User: This site on bacterial sulfite reductase combines exposed tyrosines, a glycine-rich loop offering mostly backbone, and scattered charges. How can an antibody Fv satisfy all three?

Target: METAELQDKIFAFVQAAKGKKKLKEKDIINGMSAETGIDKDVVKKAMRGMIDVGRLMYSYGGGASSVEIPSEEYLREKGLIK

Starting design: VH: QVQLQESGPGLVKPSETLSLTCTVSGFSDSSPIRHWVRQAPGKGLEWLGVILSPRQTDYNTPFTSRLTISVDTSKNQFSLKLSSVTAADTAVYYCARDNDDPITHWGQGTLVTVSS VL: EIVLTQSPDFQSVTPKEKVTITCRASQSIGNALHWYQQKPDQSPKLLIKHASTLESGIPSRFSGSGSGTDFTLTINSLEAEDAATYYCQQTDKLPLTFGQGTKLEIK

Folding the sequences together gives this model.
């Protein structure tokens, strides 16, 4: 499976949890590895690549870190998109 | 087991830029959320900022105009630059990394003195 | 910004006594409060996370309690090696903040 295809699946996995529960990195890594059969280290690298380019983000608050889809407003505020 | 080591000049002149690097060794599967914290002599801990990813930083309010935190993932390093320093910036600087929130791994600290 | 106020600033204590340190947050932070110990010339060391969870390798004489705005670190039967400065920290909201510290000395 190509990295871009895996990343699209990761995005969909995170999007499905939006508004339902907060996902830690481990939740995404374990869930995507179980769903796809892809090695956890490969999933982790793909997921962190998405964070590096701003397609996903770490949310830091409420006593825990989580991985979320950033709002368009947040991305503009931080200078990540126009 | 994760280890962090601060490096950089121990003496910086007023108005110049304080520049430090933290080298991370011994990987962990935990989040790569990285912090800088400082402690002026005889004073308490002051959180400076965090880099959550190469594009995602957050700085403590007093430092938003002077502080830059960056990361070089190819070298397992992250950096601090603090511009326009004064004697008030004299402190021990710690790099730190959290593991499932809160901070669990601290560097040994490096004293930076701002003096003419 | 969430301000954390510790009490007391300083306490001189006798070994074997029970010590209580408090941390009050300027707004509710749920259980997102953590305690650190710092001995002279050392980096801080995590003791208690999420108000009450003891970090691995920390002696059971340390405990934490509270939620919302009022939090307590307790040391049952103080030992000489517990002489240090203790800090609370919140991680509910950026910017992260520390309490001003509580210095414990042995009589």
């Amino acid at each position: 499976m190509e990295t871009a295809e895996l990343q699209d699946k990761i995005f969909a996995f995170v999007q499905a949890a939006k508004g339902k529960k907060k996902l830690k990195e481990k939740d995404i890594i374990n869930g995507m590895s179980a769903e796809t059969g892809i090695d956890k280290d490969v999933v982790k690298k793909a997921m962190r690549g998405m964070i590096d380019v701003g397609r996903l983000m770490y949310s830091y608050g409420g006593g825990a870190s989580s991985v979320e889809i950033p709002s368009e407003e947040y991305l503009r505020e931080k200078g990540l998109i126009k | 087991q994760v280890q962090l080591q601060e490096s950089g000049p121990g003496l910086v002149k007023p108005s110049e830029t304080l520049s430090l690097t933290c080298t991370v060794s011994g990987f962990s599967d935990s989040s790569p959320i990285r912090h800088w914290v400082r402690q002026a002599p005889g004073k308490g801990l002051e959180w400076l900022g965090v880099i959550l990813s190469p594009r995602q930083t957050d700085y403590n309010t007093p430092f938003t105009s002077r502080l830059t935190i960056s990361v070089d993932t190819s070298k397992n390093q992250f950096s601090l630059k603090l511009s326009s320093v004064t004697a008030a910036d004299t402190a021990v600087y710690y790099c730190a990394r959290d593991n499932d929130d809160p901070i669990t791994h601290w560097g040994q600290g490096t004293l930076v003195t701002v003096s003419s | 910004e969430i301000v954390l106020t510790q009490s007391p600033d300083f306490q001189s204590v006798t070994p074997k006594e029970k010590v209580t340190i408090t941390c009050r947050a300027s707004q509710s932070i749920g259980n997102a409060l953590h305690w650190y110990q710092q001995k002279p010339d050392q980096s801080p060391k995590l003791l208690i996370k999420h108000a009450s969870t003891l970090e691995s390798g920390i002696p059971s004489r340390f405990s934490g309690s509270g939620s919302g705005t009022d939090f307590t670190l307790t040391i049952n039967s103080l030992e000489a090696e517990d002489a240090a400065t203790y800090y609370c920290q919140q991680t509910d909201k950026l910017p992260l903040t520390f309490g001003q510290g509580t210095k414990l000395e042995i009589k």

Reply: It has to cover the rings while finding partners for any polar groups it buries. All structures and outcomes here are model predictions, not experimental results. HC and LC mark the binder's heavy and light chains, each numbered sequentially; residues without a chain label are the target's.

User: Before I order HC D29E with HC D101I, does the pair hurt binding?

Reply: No, it is predicted to be essentially neutral. In CDR-H3, HC Asp101 only grazes the target, whereas isoleucine rests against Tyr60, Gly63, Ala64 and Ser65. In CDR-H1, HC Glu29 loses the aspartate's salt bridge to Lys44, so gains and losses may cancel.

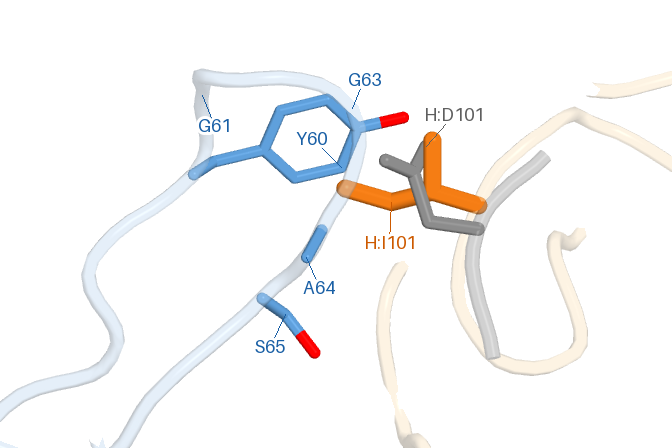
HC D101I near Tyr60, Gly63, Ala64 and Ser65, with the old side chain gray, the new orange and target residues blue. Only one of the repeated predictions is pictured each time, with dashes for its possible hydrogen bonds; a bond that most other predictions lack is treated as absent in the text.

User: Can HC S31T with HC L52N out-bind the starting design?

Reply: No, the prediction is a tie. HC Thr31 meets Tyr58 more fully than serine does, and HC Asn52 keeps leucine's contact with that ring, but hydrogen bonds to Tyr74 and Gly62 disappear elsewhere.

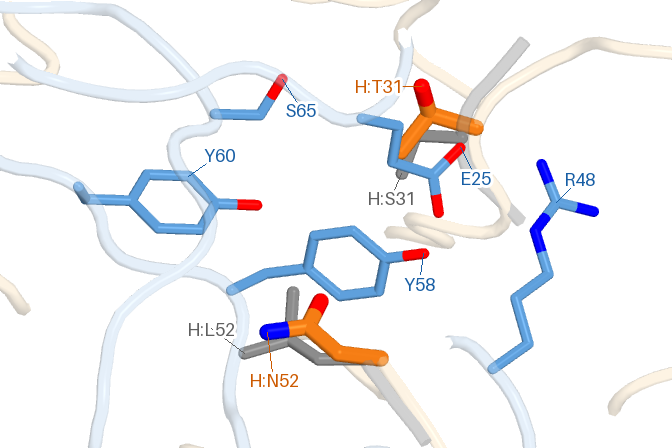
HC S31T and HC L52N with target Arg48, Tyr58 and Tyr60.

User: Does the variant with HC P32L, HC Q56P and HC D101R bind more tightly?

Reply: No, predicted binding is far weaker, with no reliable pose. Originally HC Pro32 lies against Arg48 and Tyr58, and HC Gln56 hydrogen-bonds to Tyr74 and the Tyr58 backbone. Changing prolines could reshape both loops, and arginine could meet repulsion from target lysines, but the causes cannot be separated.

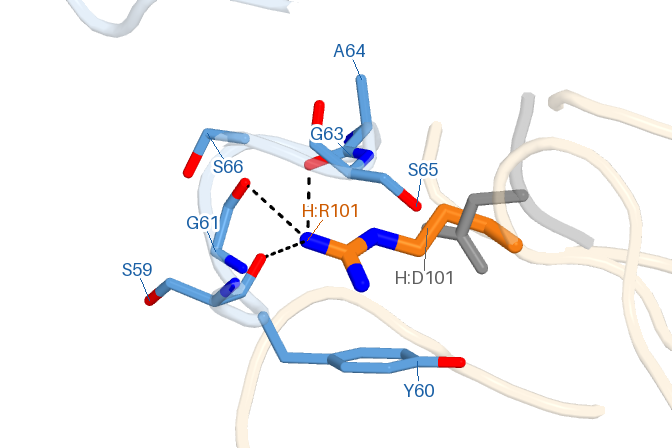
HC D101R with target Tyr60, Gly63, Ala64 and Ser65.

User: Would I regret ordering HC Q56L with LC L94Y and LC L96V?

Reply: Probably; computed binding gets much worse, and the pose is uncertain. The variant removes the side-chain hydrogen bonds of HC Gln56 and resizes both CDR-L3 leucines that touch Tyr60. Any of these could be responsible.

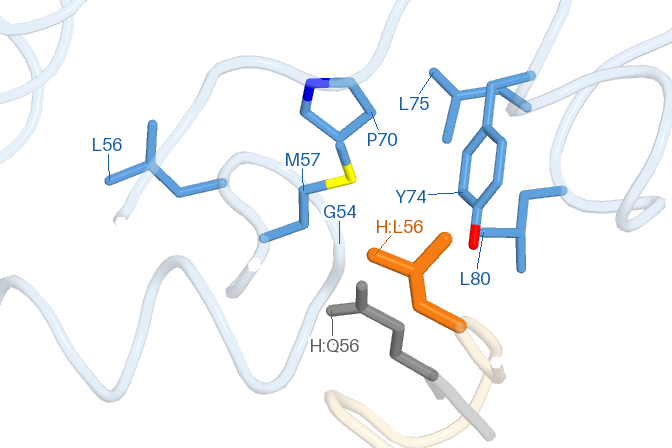
HC Q56L with target Met57, Tyr74 and Leu80.

User: Does LC D92Y hurt binding?

Reply: No, it is modelled as neutral. Tyrosine adds contact with Gly62 and keeps the aspartate's hydrogen bond there. That bond joins two backbones, which may explain the tolerance.

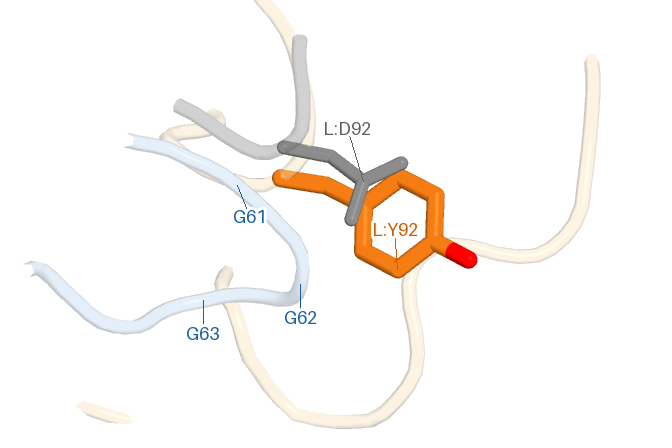
LC D92Y beside target Gly61, Gly62 and Gly63.

User: Can LC T91N out-bind the starting design?

Reply: Yes, it is predicted to, and it becomes the working design. Asparagine keeps threonine's backbone hydrogen bond to Gly63 and also nestles against Tyr60 and Gly63. Its flat amide may fit between ring and loop better than branched threonine, even though HC Gln56 loses its bond to Tyr74.

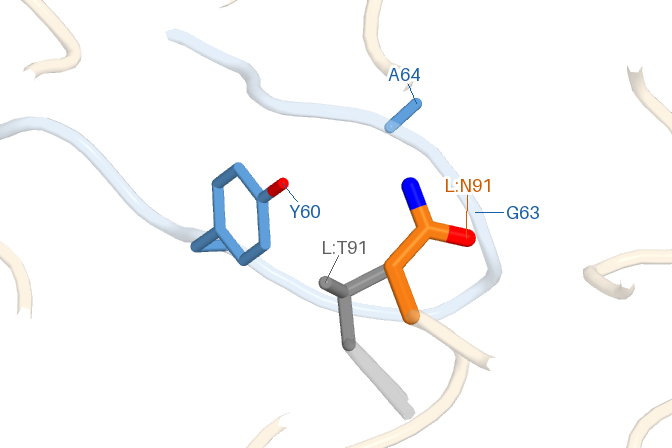
LC T91N with target Tyr60, Gly63 and Ala64.

User: Does combining HC L52E, LC D92T and LC L96G tighten binding?

Reply: No, predicted binding is far weaker, and no dependable pose emerges. HC Leu52 covers Tyr58 and Tyr60, and LC Leu96 touches Tyr60. A charge beside the rings or a gap left by glycine seems a likelier cause than LC position 92, which bonds through its backbone.

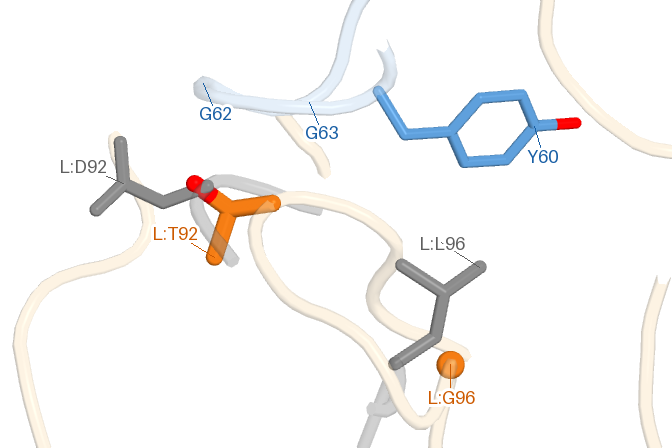
LC D92T and LC L96G with target Tyr60, Gly62 and Gly63.

User: Is HC S30W with HC D98L something I'd regret?

Reply: Probably; modelled binding gets worse. HC Trp30 loses serine's backbone hydrogen bond to Arg48, and HC Leu98 loses aspartate's hydrogen bond to Tyr60. Both hydrophobic replacements merely brush those residues, apparently offering little in return.

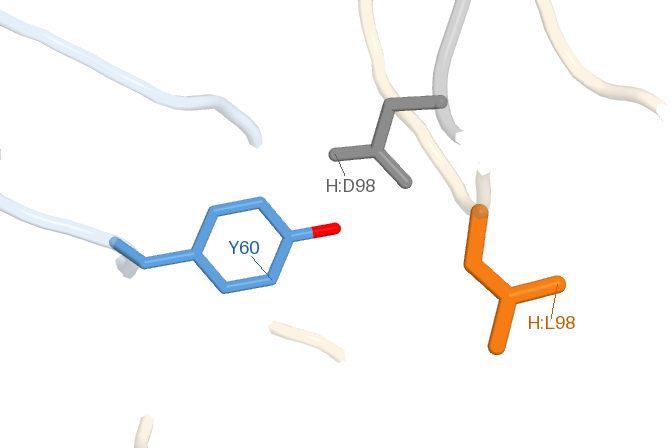
HC D98L beside target Tyr60, with the old binder laid onto the new pose.

User: Before HC D100G goes on the order sheet, does it hurt?

Reply: Yes, predicted binding suffers. HC Asp100 gives up a salt bridge to Lys26, while glycine gains a backbone hydrogen bond with Ser65. In this loop sequence, the new bond seems not to repay the lost charge pair.

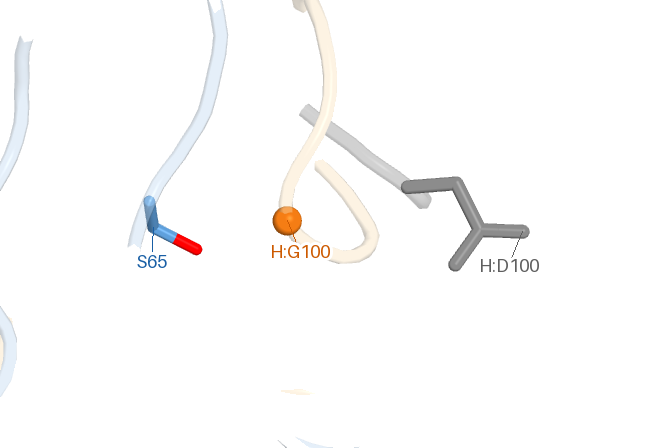
HC D100G beside target Ser65, with the old binder laid onto the new pose.

User: Can HC D100E out-bind the working design?

Reply: No, they tie in the prediction. Glutamate also loses the Lys26 bridge and only skims Lys24. Since it fares better than glycine, negative charge near these lysines may count even without a fixed partner.

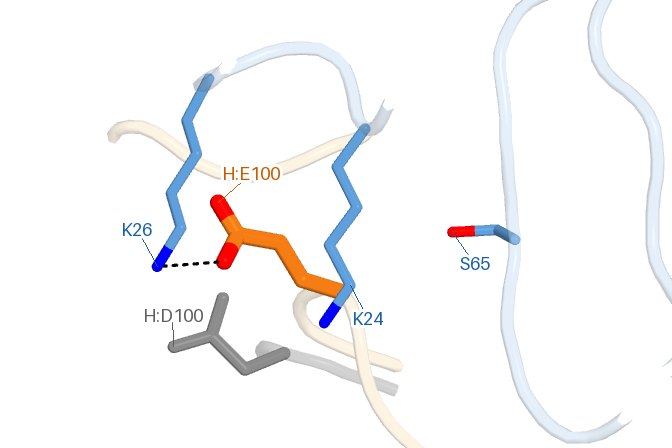
HC D100E with target Lys24, Lys26 and Ser65.

User: Do HC L52V, HC Q56W and HC D101S together bind more tightly?

Reply: No, computed binding is weaker. The shorter HC Val52 reaches Tyr58 but no longer Tyr60. HC Trp56 lies against Met57 and Tyr74 but lacks glutamine's bond to the Tyr58 backbone. These losses may outweigh a new hydrogen bond from HC Ser101 to Gly63.

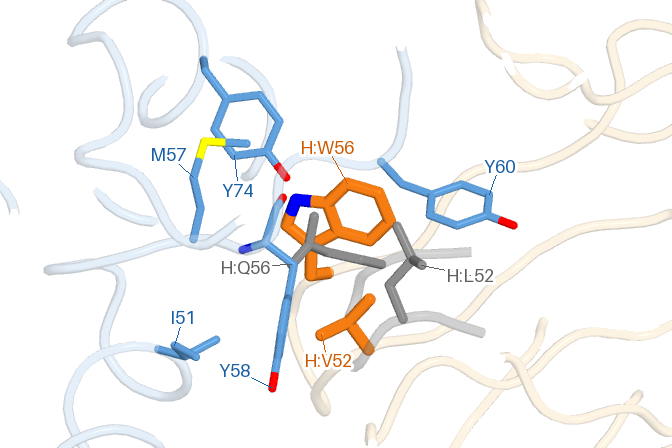
HC Q56W and HC L52V with target Met57, Tyr58, Tyr60 and Tyr74.

User: Would I regret HC S30D with HC I33F and HC D101E?

Reply: No, predicted binding improves, and all three enter the working design. HC Asp30 keeps the backbone bond to Arg48 and takes over the Lys44 salt bridge from HC Asp29. HC Phe33 covers both tyrosines, as isoleucine does, and reaches Ser65 too.

HC Glu101, longer than the loosely engaged aspartate, pairs with Lys24, hydrogen-bonds to Ser65 and touches Tyr60 and Ala64. HC Asp100 now pairs with Lys24 as well. Acids plausibly suit these lysines, but no single replacement can take the credit.

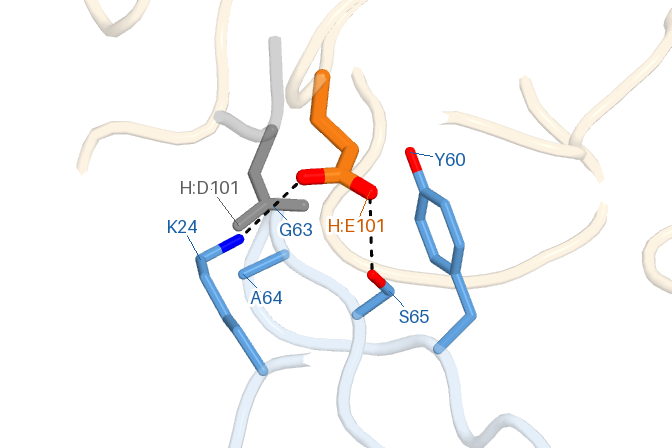
HC D101E with target Lys24, Tyr60, Ala64 and Ser65.

User: Does HC L52F with HC D100G hurt binding?

Reply: Yes, it is expected to. HC Phe52 touches both tyrosines, where leucine now touches only Tyr58, but HC Ser53 leaves Tyr58 and HC Arg55 loses its bond to Asp52, perhaps through crowding. HC Gly100 forfeits the Lys24 bridge and finds no lasting contact.

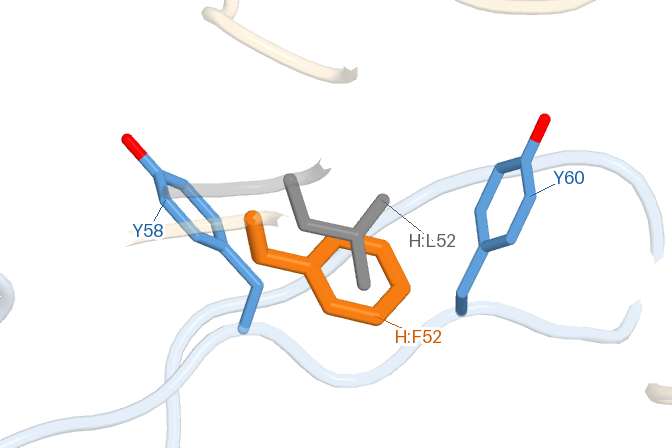
HC L52F beside target Tyr58 and Tyr60.

User: Can HC L52F and HC D100G, joined by HC P102H, out-bind the working design?

Reply: No, they are modelled as level. HC Phe52 again touches both rings, but HC Gly100 now trades the salt bridge for hydrogen bonds to Ser65. The only difference from the previous variant is HC His102, which scarcely meets Tyr60, so removing proline may help by freeing the backbone.

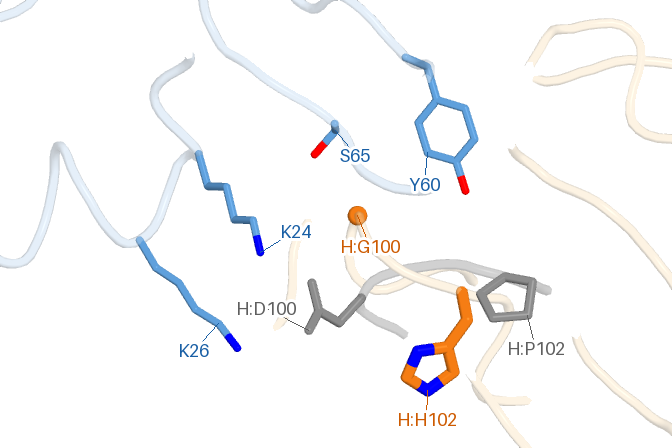
HC D100G and HC P102H with target Lys24, Tyr60 and Ser65.

User: Does HC D100G with LC D92Y bind more tightly?

Reply: No, predicted binding is essentially unchanged. HC Gly100 swaps the Lys24 bridge for glancing contacts, and HC Glu101 loses its bond to Ser65. Added contact from LC Tyr92 to Gly62 and from LC Leu96 to Tyr60 may compensate.

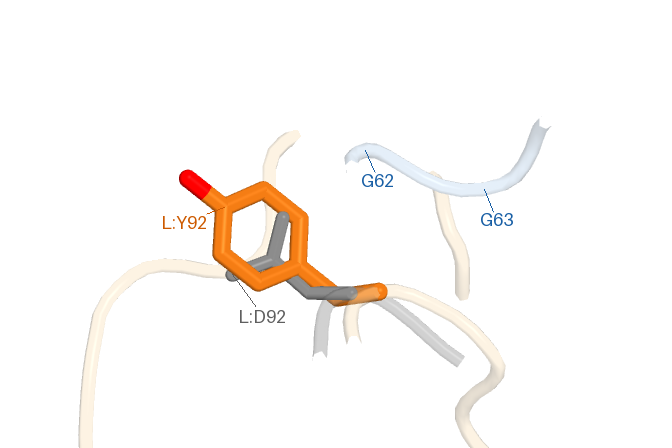
LC D92Y beside target Gly62 and Gly63.

User: Would I regret ordering HC P102H with LC D92Y?

Reply: Not really; computed binding stays about the same. HC His102, like proline, makes no stable contact, and LC Tyr92 again leans on Gly62. HC Asp100 gains hydrogen bonds to Ser65, possibly offset by HC Phe33 and HC Glu101 leaving Tyr60.

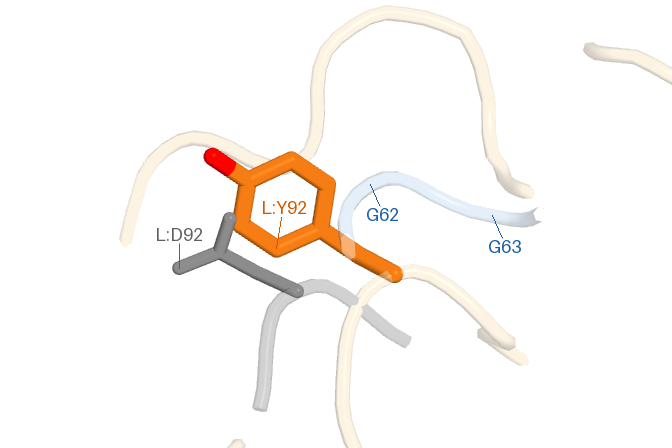
LC D92Y with the target loop residues Gly62 and Gly63.

User: Before I order HC Q56L with HC E101Y, does it hurt?

Reply: Yes, modelled binding suffers. HC Leu56 shifts to Ile51 and Lys78, abandoning glutamine's bond to Tyr58. HC Tyr101 still touches Tyr60 and Ala64 but loses the Lys24 bridge and Ser65 bond. Packing seems a poor substitute for these polar partners.

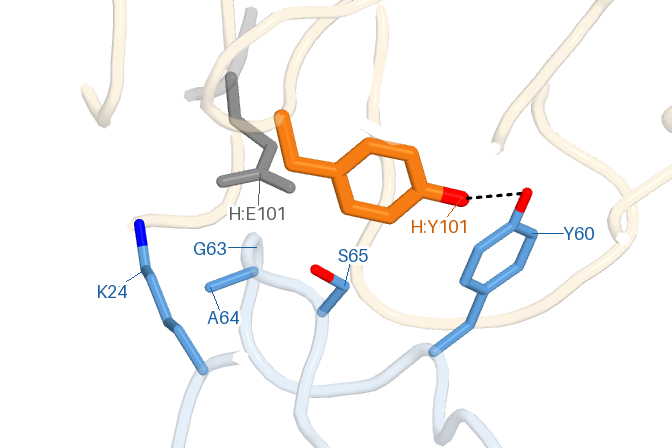
HC E101Y with target Lys24, Tyr60, Ala64 and Ser65.

User: Can HC D100G with HC P102H out-bind the working design?

Reply: Yes, it is predicted to, and both are kept. HC Gly100 exchanges the Lys24 bridge for backbone hydrogen bonds to Ser65, while HC Glu101 still holds that lysine. HC His102 only grazes Tyr60, suggesting an effect on loop shape. The same pair merely ties when HC L52F is present, so phenylalanine appears to be a liability there.

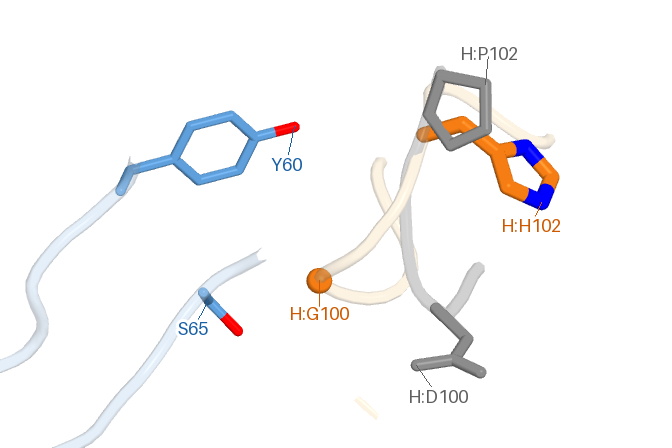
HC D100G and HC P102H near target Tyr60 and Ser65, with the old binder laid onto the new pose.

User: Which design comes out best overall?

Reply: The one carrying LC T91N and HC S30D, I33F, D100G, D101E and P102H. Its predicted binding is far better than the start's, and its interface is modelled with confidence.

Final design: VH: QVQLQESGPGLVKPSETLSLTCTVSGFSDDSPFRHWVRQAPGKGLEWLGVILSPRQTDYNTPFTSRLTISVDTSKNQFSLKLSSVTAADTAVYYCARDNGEHITHWGQGTLVTVSS VL: EIVLTQSPDFQSVTPKEKVTITCRASQSIGNALHWYQQKPDQSPKLLIKHASTLESGIPSRFSGSGSGTDFTLTINSLEAEDAATYYCQQNDKLPLTFGQGTKLEIK

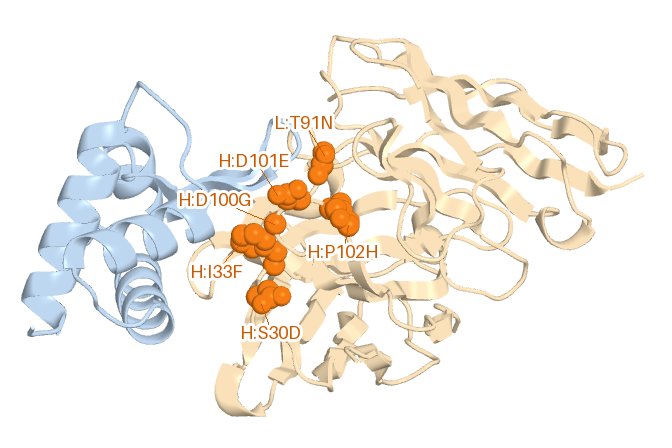
The final complex, with the target pale blue, the binder pale orange and side chains that differ from the start as orange spheres.

User: So what does this target want from a binder?

Reply: The predictions favor close cover of Tyr58 and Tyr60 by nonpolar side chains: HC Pro32, HC Phe33, HC Leu52 and LC Leu94. They also favor compact polar partners for Tyr60, namely HC Asp98 and LC Asn91, the only replacement that helps when tried alone. Exposed target backbone takes hydrogen bonds from HC Arg55, HC Gln56 and LC His50, and from the main chain at LC positions 91 and 92.

In CDR-H3, the favored arrangement is HC Glu101 reaching Lys24 and HC Gly100 lying against Ser65, with glycine paying off only alongside HC P102H. Variants that strip the hydrogen-bonding side chain from HC position 56 or 98, shrink LC Leu96, or put an acid or a ring at HC position 52 are disfavored, though most of that evidence comes from combined replacements.